Q: A phenylalanine in a loop of the target meets three residues of this nanobody. The target is the immunity protein of metallopeptidase 4 toxin, from Enterobacteriaceae.

Target sequence: MIKHNKITIEMALDLARRELELREIPYIKNSLHANYSYKSISIGSKQGWLISAKLKVPETFEPDMIFIEISDPEGFINIPDVL

Starting nanobody: EVQLVESGGGLVQAGGSLRLSCAASGFTFSRYSMGWYRQAPGKQRVVVASILSSGLALSSNSVKGRFTISRDNAKNTVYLQMNSLKPEDTAVYYCAKYLAAGDFFGDPRYAYWGQGTQVTVSS

Backbone model:
């Protein structure tokens, strides 16, 4: 467990949900999963939360998941598959 | 009035590429999801790719990542990059505007359509 994160897992999940809703991206609301990365985040300090969500799209289409990056401690948000 | 004008179709050999364009007017382009559908002879019109107002691009498993939809909101244009074309991709390709803001796979009977552009892939 990372004891010194400024952005908690609960805050990261809330930020991700709000960003998905703001951008009107269809997702399954109970599908979010968060993992902490020390160097794979593409923005800010390069560490933070990588959050996955299942897209609410037909099964014959791809992608079926979307990823949200949240830098820690800055809270910058990036969705790599969306410009 | 909503207008969608497709271009870029033509005759191409198998394995080749084409880029379709759809010029849109008569609505606030950036607020709506857009799609590309195709209709092969004797078949129903089916979606091959959609792009949300957010810019999220989706494609049908039937094109197996060979087609990429994109949009340029400054030019009110949606594109379909088609690579590794196969004879079974032969169809009339239609640009579509979805009617509802949250609808990006809606019933084709409730979308606005262009007149289509013919794509013919020879073996």
């Amino acid at each position: 467990m990372i004891k010194h994160n400024k952005i908690t897992i609960e805050m990261a999940l809330d930020l991700a949900r709000r960003e998905l809703e703001l951008r009107e991206i269809p997702y399954i609301k109970n599908s979010l999963h968060a993992n902490y990365s020390y160097k794979s985040i593409s923005i800010g300090s390069k560490q933070g939360w990588l959050i996955s969500a299942k897209l609410k799209v037909p099964e014959t289409f791809e992608p079926d998941m979307i990823f949200i990056e949240i830098s820690d401690p800055e809270g910058f948000i990036n969705i790599p598959d969306v410009l | 009035e909503v207008q969608l004008v497709e271009s870029g179709g033509g005759l191409v050999q198998a394995g080749g590429s084409l880029r379709l364009s759809c010029a849109a007017s008569g609505f606030t382009f950036s607020r709506y999801s857009m799609g590309w559908y195709r209709q092969a002879p004797g078949k129903q019109r089916v979606v091959v790719a959609s792009i949300l107002s957010s810019g999220l691009a989706l494609s049908s498993n039937s094109v197996k990542g060979r087609f990429t939809i994109s949009r340029d909101n400054a030019k009110n244009t949606v594109y379909l990059q088609m690579n590794s074309l196969k004879p079974e991709d032969t169809a009339v390709y239609y640009c579509a505007k979805y009617l509802a803001a949250g609808d990006f796979f809606g019933d084709p009977r409730y979308a606005y359509w262009g007149q289509g552009t013919q794509v013919t892939v020879s073996s």

How do they fit together?

A: That phenylalanine is target F61, and it touches binder V47, S60 and F105. Most other contacts come from CDR2 and CDR3. Numbering is sequential along each chain, with no antibody scheme. All structures and binding effects here are computed, and none is measured.

Q: The first trial is S59T, in the binder's CDR2. What happens?

A: S59 makes a backbone-to-backbone hydrogen bond with target E62. The substitution is predicted to be neutral, so the start remains the working design. Threonine keeps the bond, which needs no particular side chain, though binder L58 loses touch with target P63.

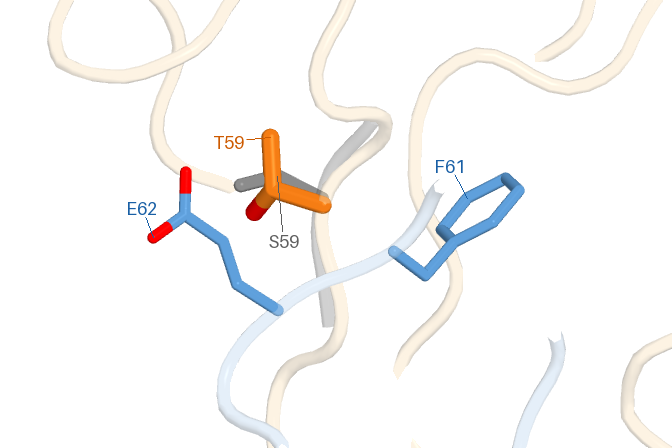
S59T beside target F61 and E62, with the old side chain gray, the new one orange and target residues blue. The close-ups each come from a single predicted structure, whose polar contacts are dashed; the description keeps to bonds found in a majority of the models.

Q: What about S59D?

A: Replacing the same E62-bonded serine with aspartate lowers predicted affinity. No reliable pose emerges, so repulsion from the acidic E62 is only a possible explanation.

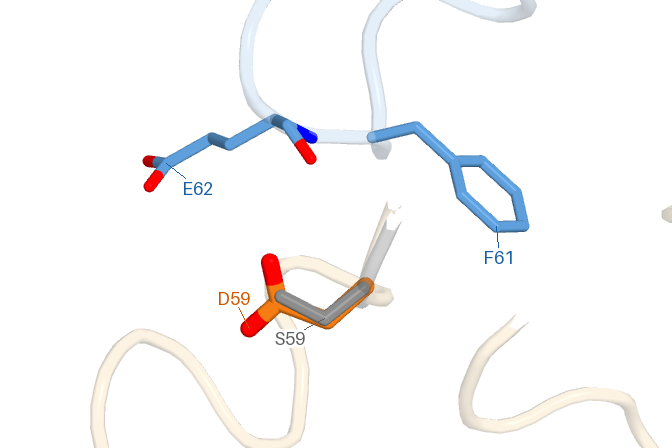
S59D with target F61 and E62.

Q: And S54A, also in CDR2?

A: S54 rests against target R23. Alanine is predicted to be beneficial and enters the working design. It lies against target V82 and forms a backbone-to-backbone hydrogen bond with L83. Shedding the hydroxyl probably helps the loop settle against the target's hydrophobic last residues.

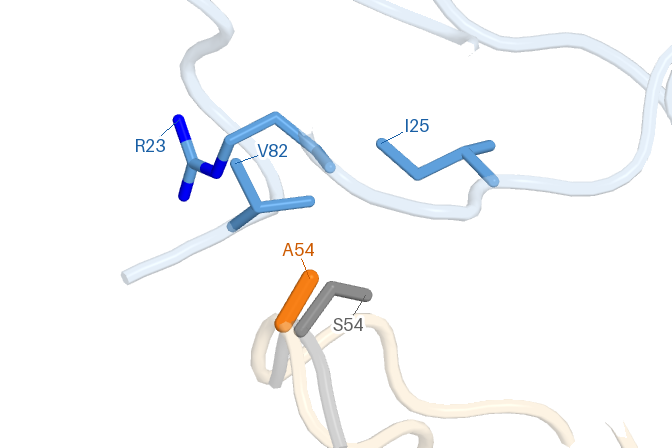
S54A with target R23, I25 and V82.

Q: With that alanine in place, what does S59Y do?

A: S59 still pairs with the backbone of target E62. With tyrosine, the design is much less likely to bind, by the model. That pairing survives, but binder A54 loses its bond to target L83, suggesting that the large ring disturbs the seating of CDR2.

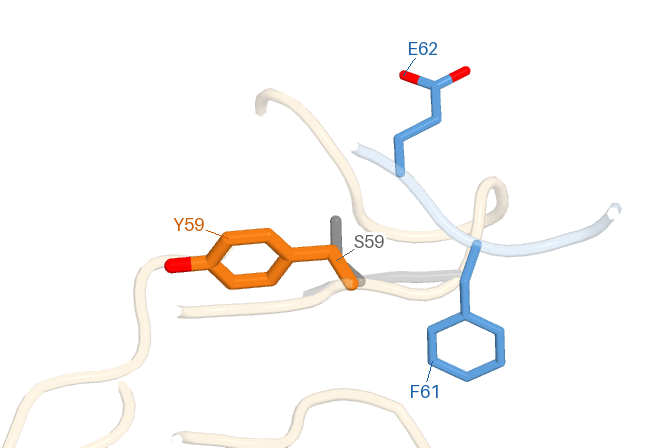
S59Y near target F61 and E62.

Q: How do S33A and F104I fare together?

A: S33, in CDR1, has no consistent target contact, while F104, in CDR3, touches target P26 and V57. Predicted affinity is higher, and both substitutions are carried forward. A33 also lacks a steady partner, I104 touches V57, and binder S60 and F105 lose contact with target F61. Isoleucine may fit this nonpolar patch better, but the trial cannot separate the two changes.

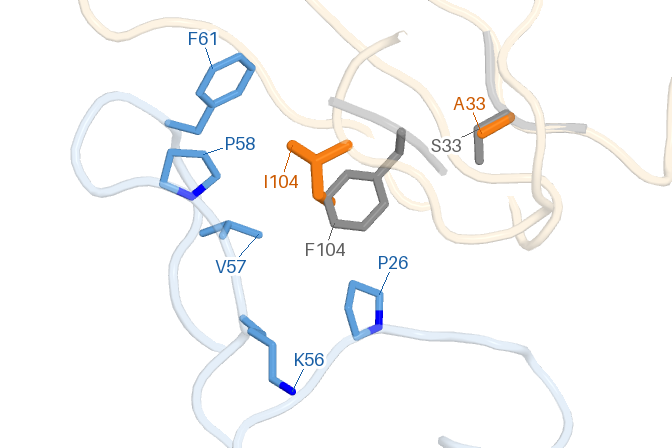
F104I, paired with S33A, and target P26, V57, P58 and F61.

Q: What does S59Y give on this background?

A: The serine again has its backbone bond to target E62, and replacing it is predicted to be strongly deleterious. This time the binder cannot be placed with confidence, leaving no contacts to interpret.

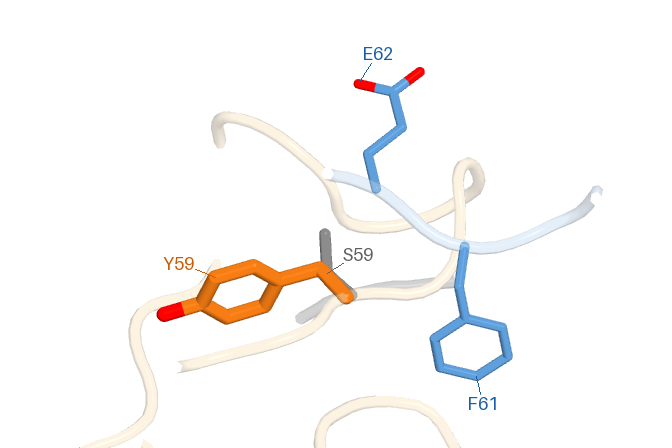
S59Y alongside target F61 and E62.

Q: What about I104K?

A: I104 sits against target V57. Predicted affinity is far lower with lysine, and the pose is uncertain. A likely reason is the cost of taking a charged group out of water and placing it against a nonpolar surface.

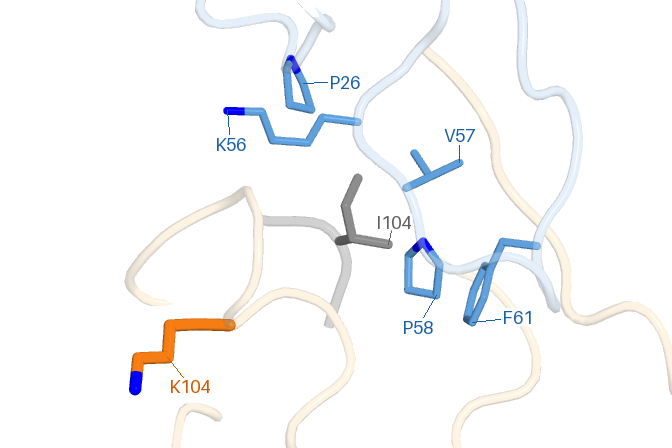
I104K laid onto the earlier design's pose, with target K56, V57, P58 and F61.

Q: Further along CDR3, what does Y110D do?

A: Y110 makes no lasting contact with the target. The variant is more likely to bind, by the model, so D110 joins the working design. The aspartate has no steady contact either. Elsewhere, binder S50 and L58 gain contact with target F61, and binder L52 with target P26, while binder N61 loses a hydrogen bond to the backbone of target E59. The effect may be indirect, through loop shape, but the contacts do not establish a cause.

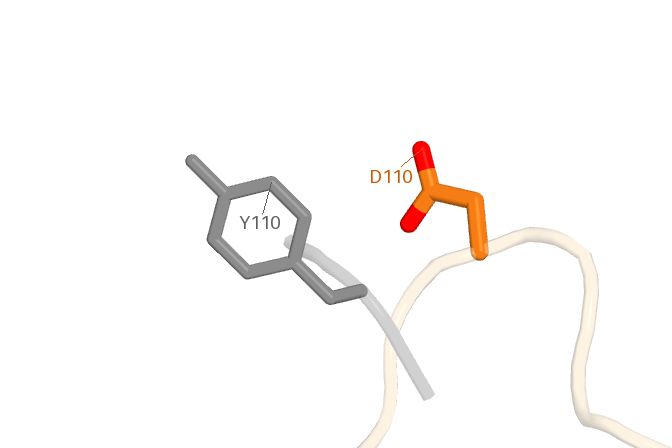
Y110D, with the old binder laid onto the new pose and no target residue close enough to draw.

Q: And S59V together with F105L?

A: S59 bonds to target E62, and F105, in CDR3, lies along target K56, V57 and P58. The pair is predicted to be deleterious. V59 retains the backbone bond, L105 touches target P58 and F61, and binder K64 gains a salt bridge with E62. Losing the ring's broad surface or the serine's hydroxyl could be responsible, but neither change is isolated.

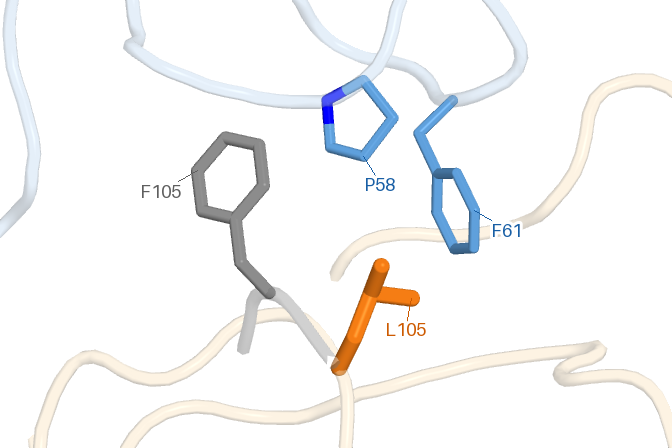
F105L with target P58 and F61, the old binder laid onto the new pose.

Q: What if I104F restores the starting residue?

A: In the working design, I104 now touches target V57, P58 and F61. Going back lowers predicted affinity, which supports isoleucine independently of S33A. The ring meets target P26 and V57, while binder S50 and L58 lose F61 and binder F105 gains it. The smaller, branched side chain seems to allow better packing around F61.

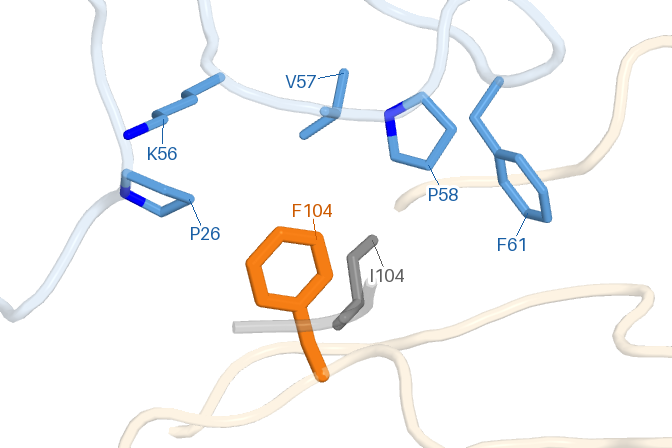
I104F among target P26, V57, P58 and F61.

Q: Back in CDR2, how does L56N fare?

A: L56 nestles against target L55 and I66. Asparagine is predicted to be highly deleterious and yields no dependable pose. It is close to leucine in size, so the probable trouble is a polar amide facing hydrophobic side chains that offer it no hydrogen bonds.

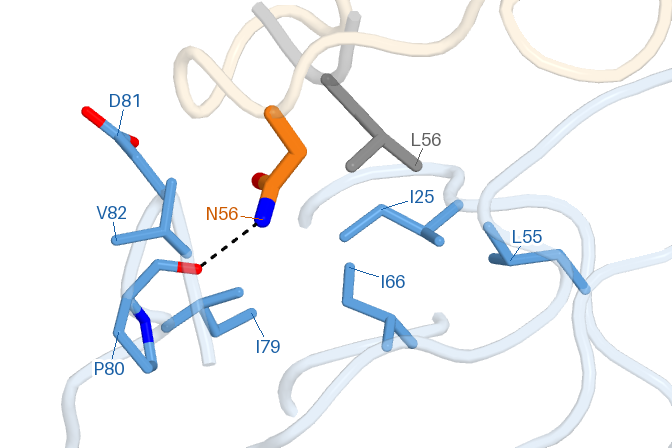
L56N with target residues including L55, I66 and V82.

Q: What happens with S50Y?

A: S50, in CDR2, touches target F61. By the model, tyrosine makes binding much less likely. Y50 finds no steady target contact, and binder L58, A101 and I104 lose target F61, E24 and V57, respectively. There is probably too little room for a ring here, so its neighbours are displaced.

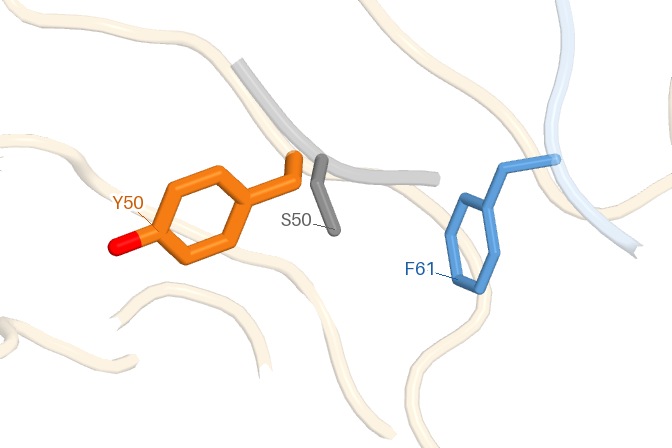
S50Y beside target F61.

Q: And L58G?

A: L58, another CDR2 residue, lies against target F61 and P63. Predicted affinity falls sharply. Glycine only grazes target F61 and E62, and binder N61 loses its packing and backbone-to-backbone bond with target T60. Removing the side chain likely leaves a gap and loosens the adjoining backbone.

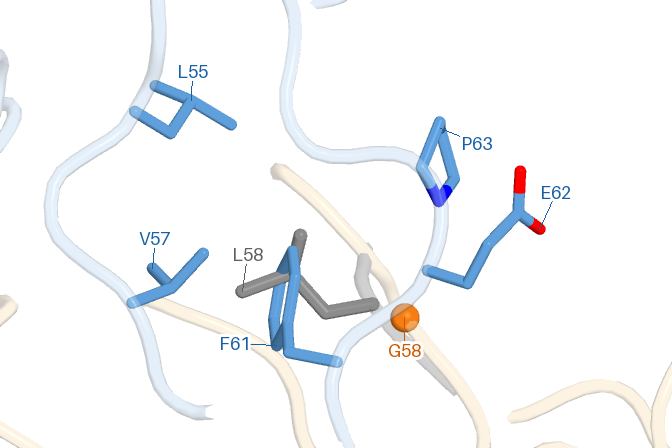
L58G with target V57, F61, E62 and P63.

Q: What about A101H and F105Y, both in CDR3?

A: A101 touches target E24, and F105 covers target K56, V57 and P58. Together the substitutions are predicted to be strongly deleterious. H101 has no consistent partner, Y105 meets V57, P58 and F61, and binder S50 and L58 come away from F61. Added bulk or polarity at either position could account for this.

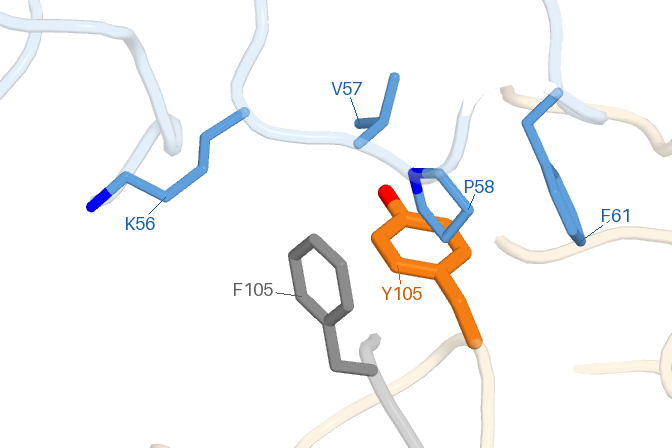
F105Y with target K56, V57, P58 and F61.

Q: How does L58F compare with the working design?

A: The leucine spans target F61 and P63. With phenylalanine, predicted affinity is lower. The ring keeps P63 but reaches target L55 and V57 in place of F61, and binder S50, L52 and A54 each lose a contact. Taken with the glycine trial, this suggests a space suited to leucine's size.

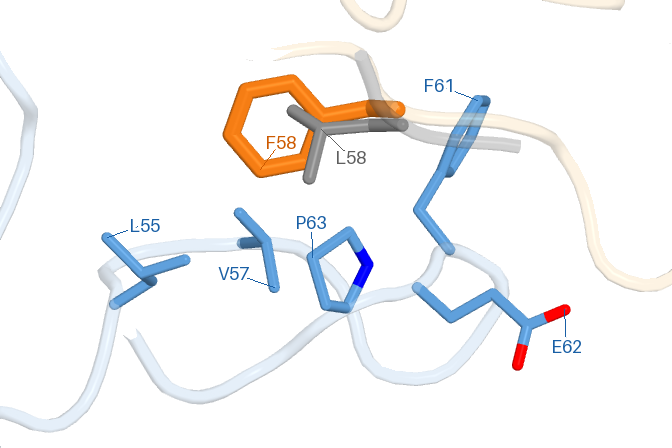
L58F among target L55, V57, F61 and P63.

Q: And the same exchange two residues earlier, L56F?

A: L56 contacts target L55 and I66. This variant is far less likely to bind, by the model. The ring keeps both partners and adds target P63, D81 and V82, but binder S50, L52 and A54 lose target F61, P26 and I25, respectively. A larger residue can touch more of the target while apparently pushing the rest of its loop out of place.

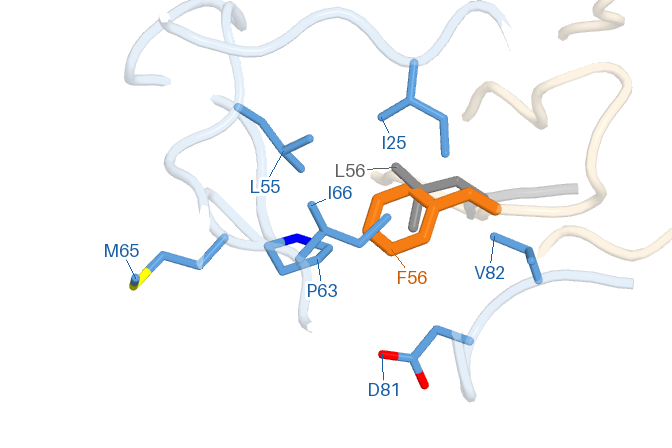
L56F with target L55, P63, I66, D81 and V82.

Q: What does S59Y do now that D110 is present?

A: S59 has its usual backbone bond to target E62. Predicted affinity is again much lower. Tyrosine keeps that bond and binder K64 gains a salt bridge with E62, so the contacts do not explain the loss.

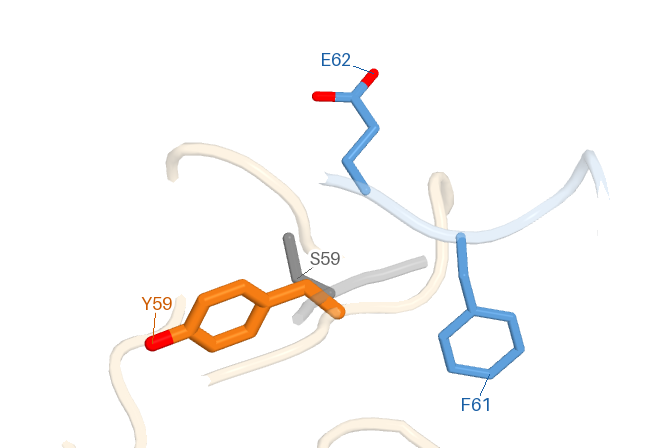
S59Y next to target F61 and E62.

Q: What about A54S, which puts the starting serine back?

A: A54 touches target I25 and V82 and bonds to the backbone of L83. The reversal is predicted to be deleterious. Serine retains only I25, consistent with a small nonpolar side chain suiting this patch better.

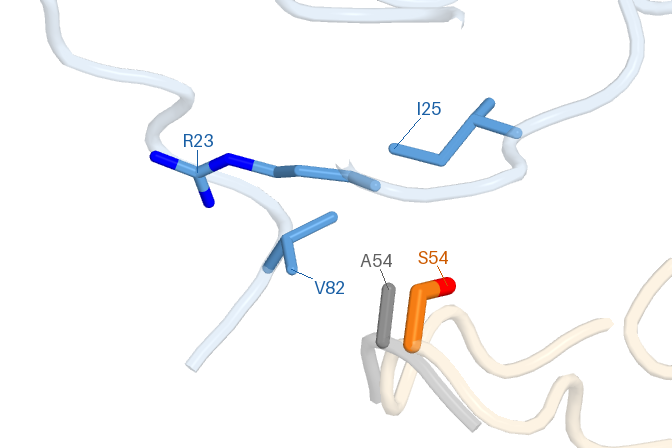
A54S with target R23, I25 and V82.

Q: Which design ranks highest overall?

A: The working design carrying S33A, S54A, F104I and Y110D. Its predicted affinity is far higher than that of the start, and its interface is modelled with confidence.

Its sequence: EVQLVESGGGLVQAGGSLRLSCAASGFTFSRYAMGWYRQAPGKQRVVVASILSAGLALSSNSVKGRFTISRDNAKNTVYLQMNSLKPEDTAVYYCAKYLAAGDIFGDPRDAYWGQGTQVTVSS

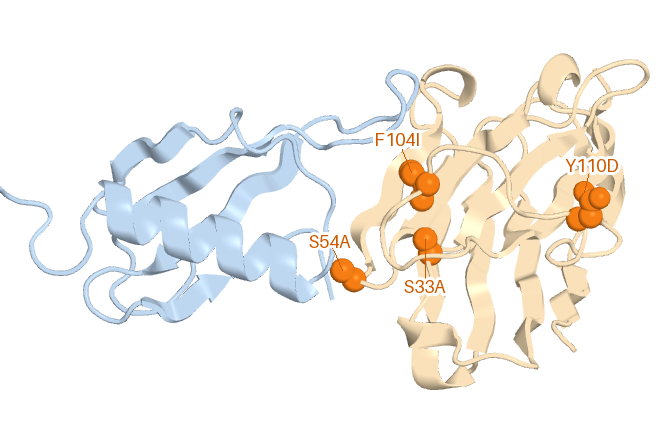
The whole final complex, with the target pale blue, the binder pale orange and side chains that differ from the start as orange spheres.

Q: So what does this target want from a binder?

A: The predictions favor closely fitted nonpolar side chains along the target loop from L55 to P63. Binder V47, S50, L58 and I104 surround target F61, with a small residue preferred at 50, leucine at 58 and isoleucine at 104. Binder F105 covers target K56 to P58, leucine at 56 suits target L55 and I66, and alanine at 54 fits against target I25 and V82.

Backbone hydrogen bonds join binder A54, S59 and N61 to target L83, E62 and T60, and position 59 does best with serine or threonine. Aspartate is favored over tyrosine at 110, despite having no steady target contact. The predictions argue against aromatic rings at 50, 56, 58, 59 and 104, and against aspartate at 59, lysine at 104, asparagine at 56 and glycine at 58.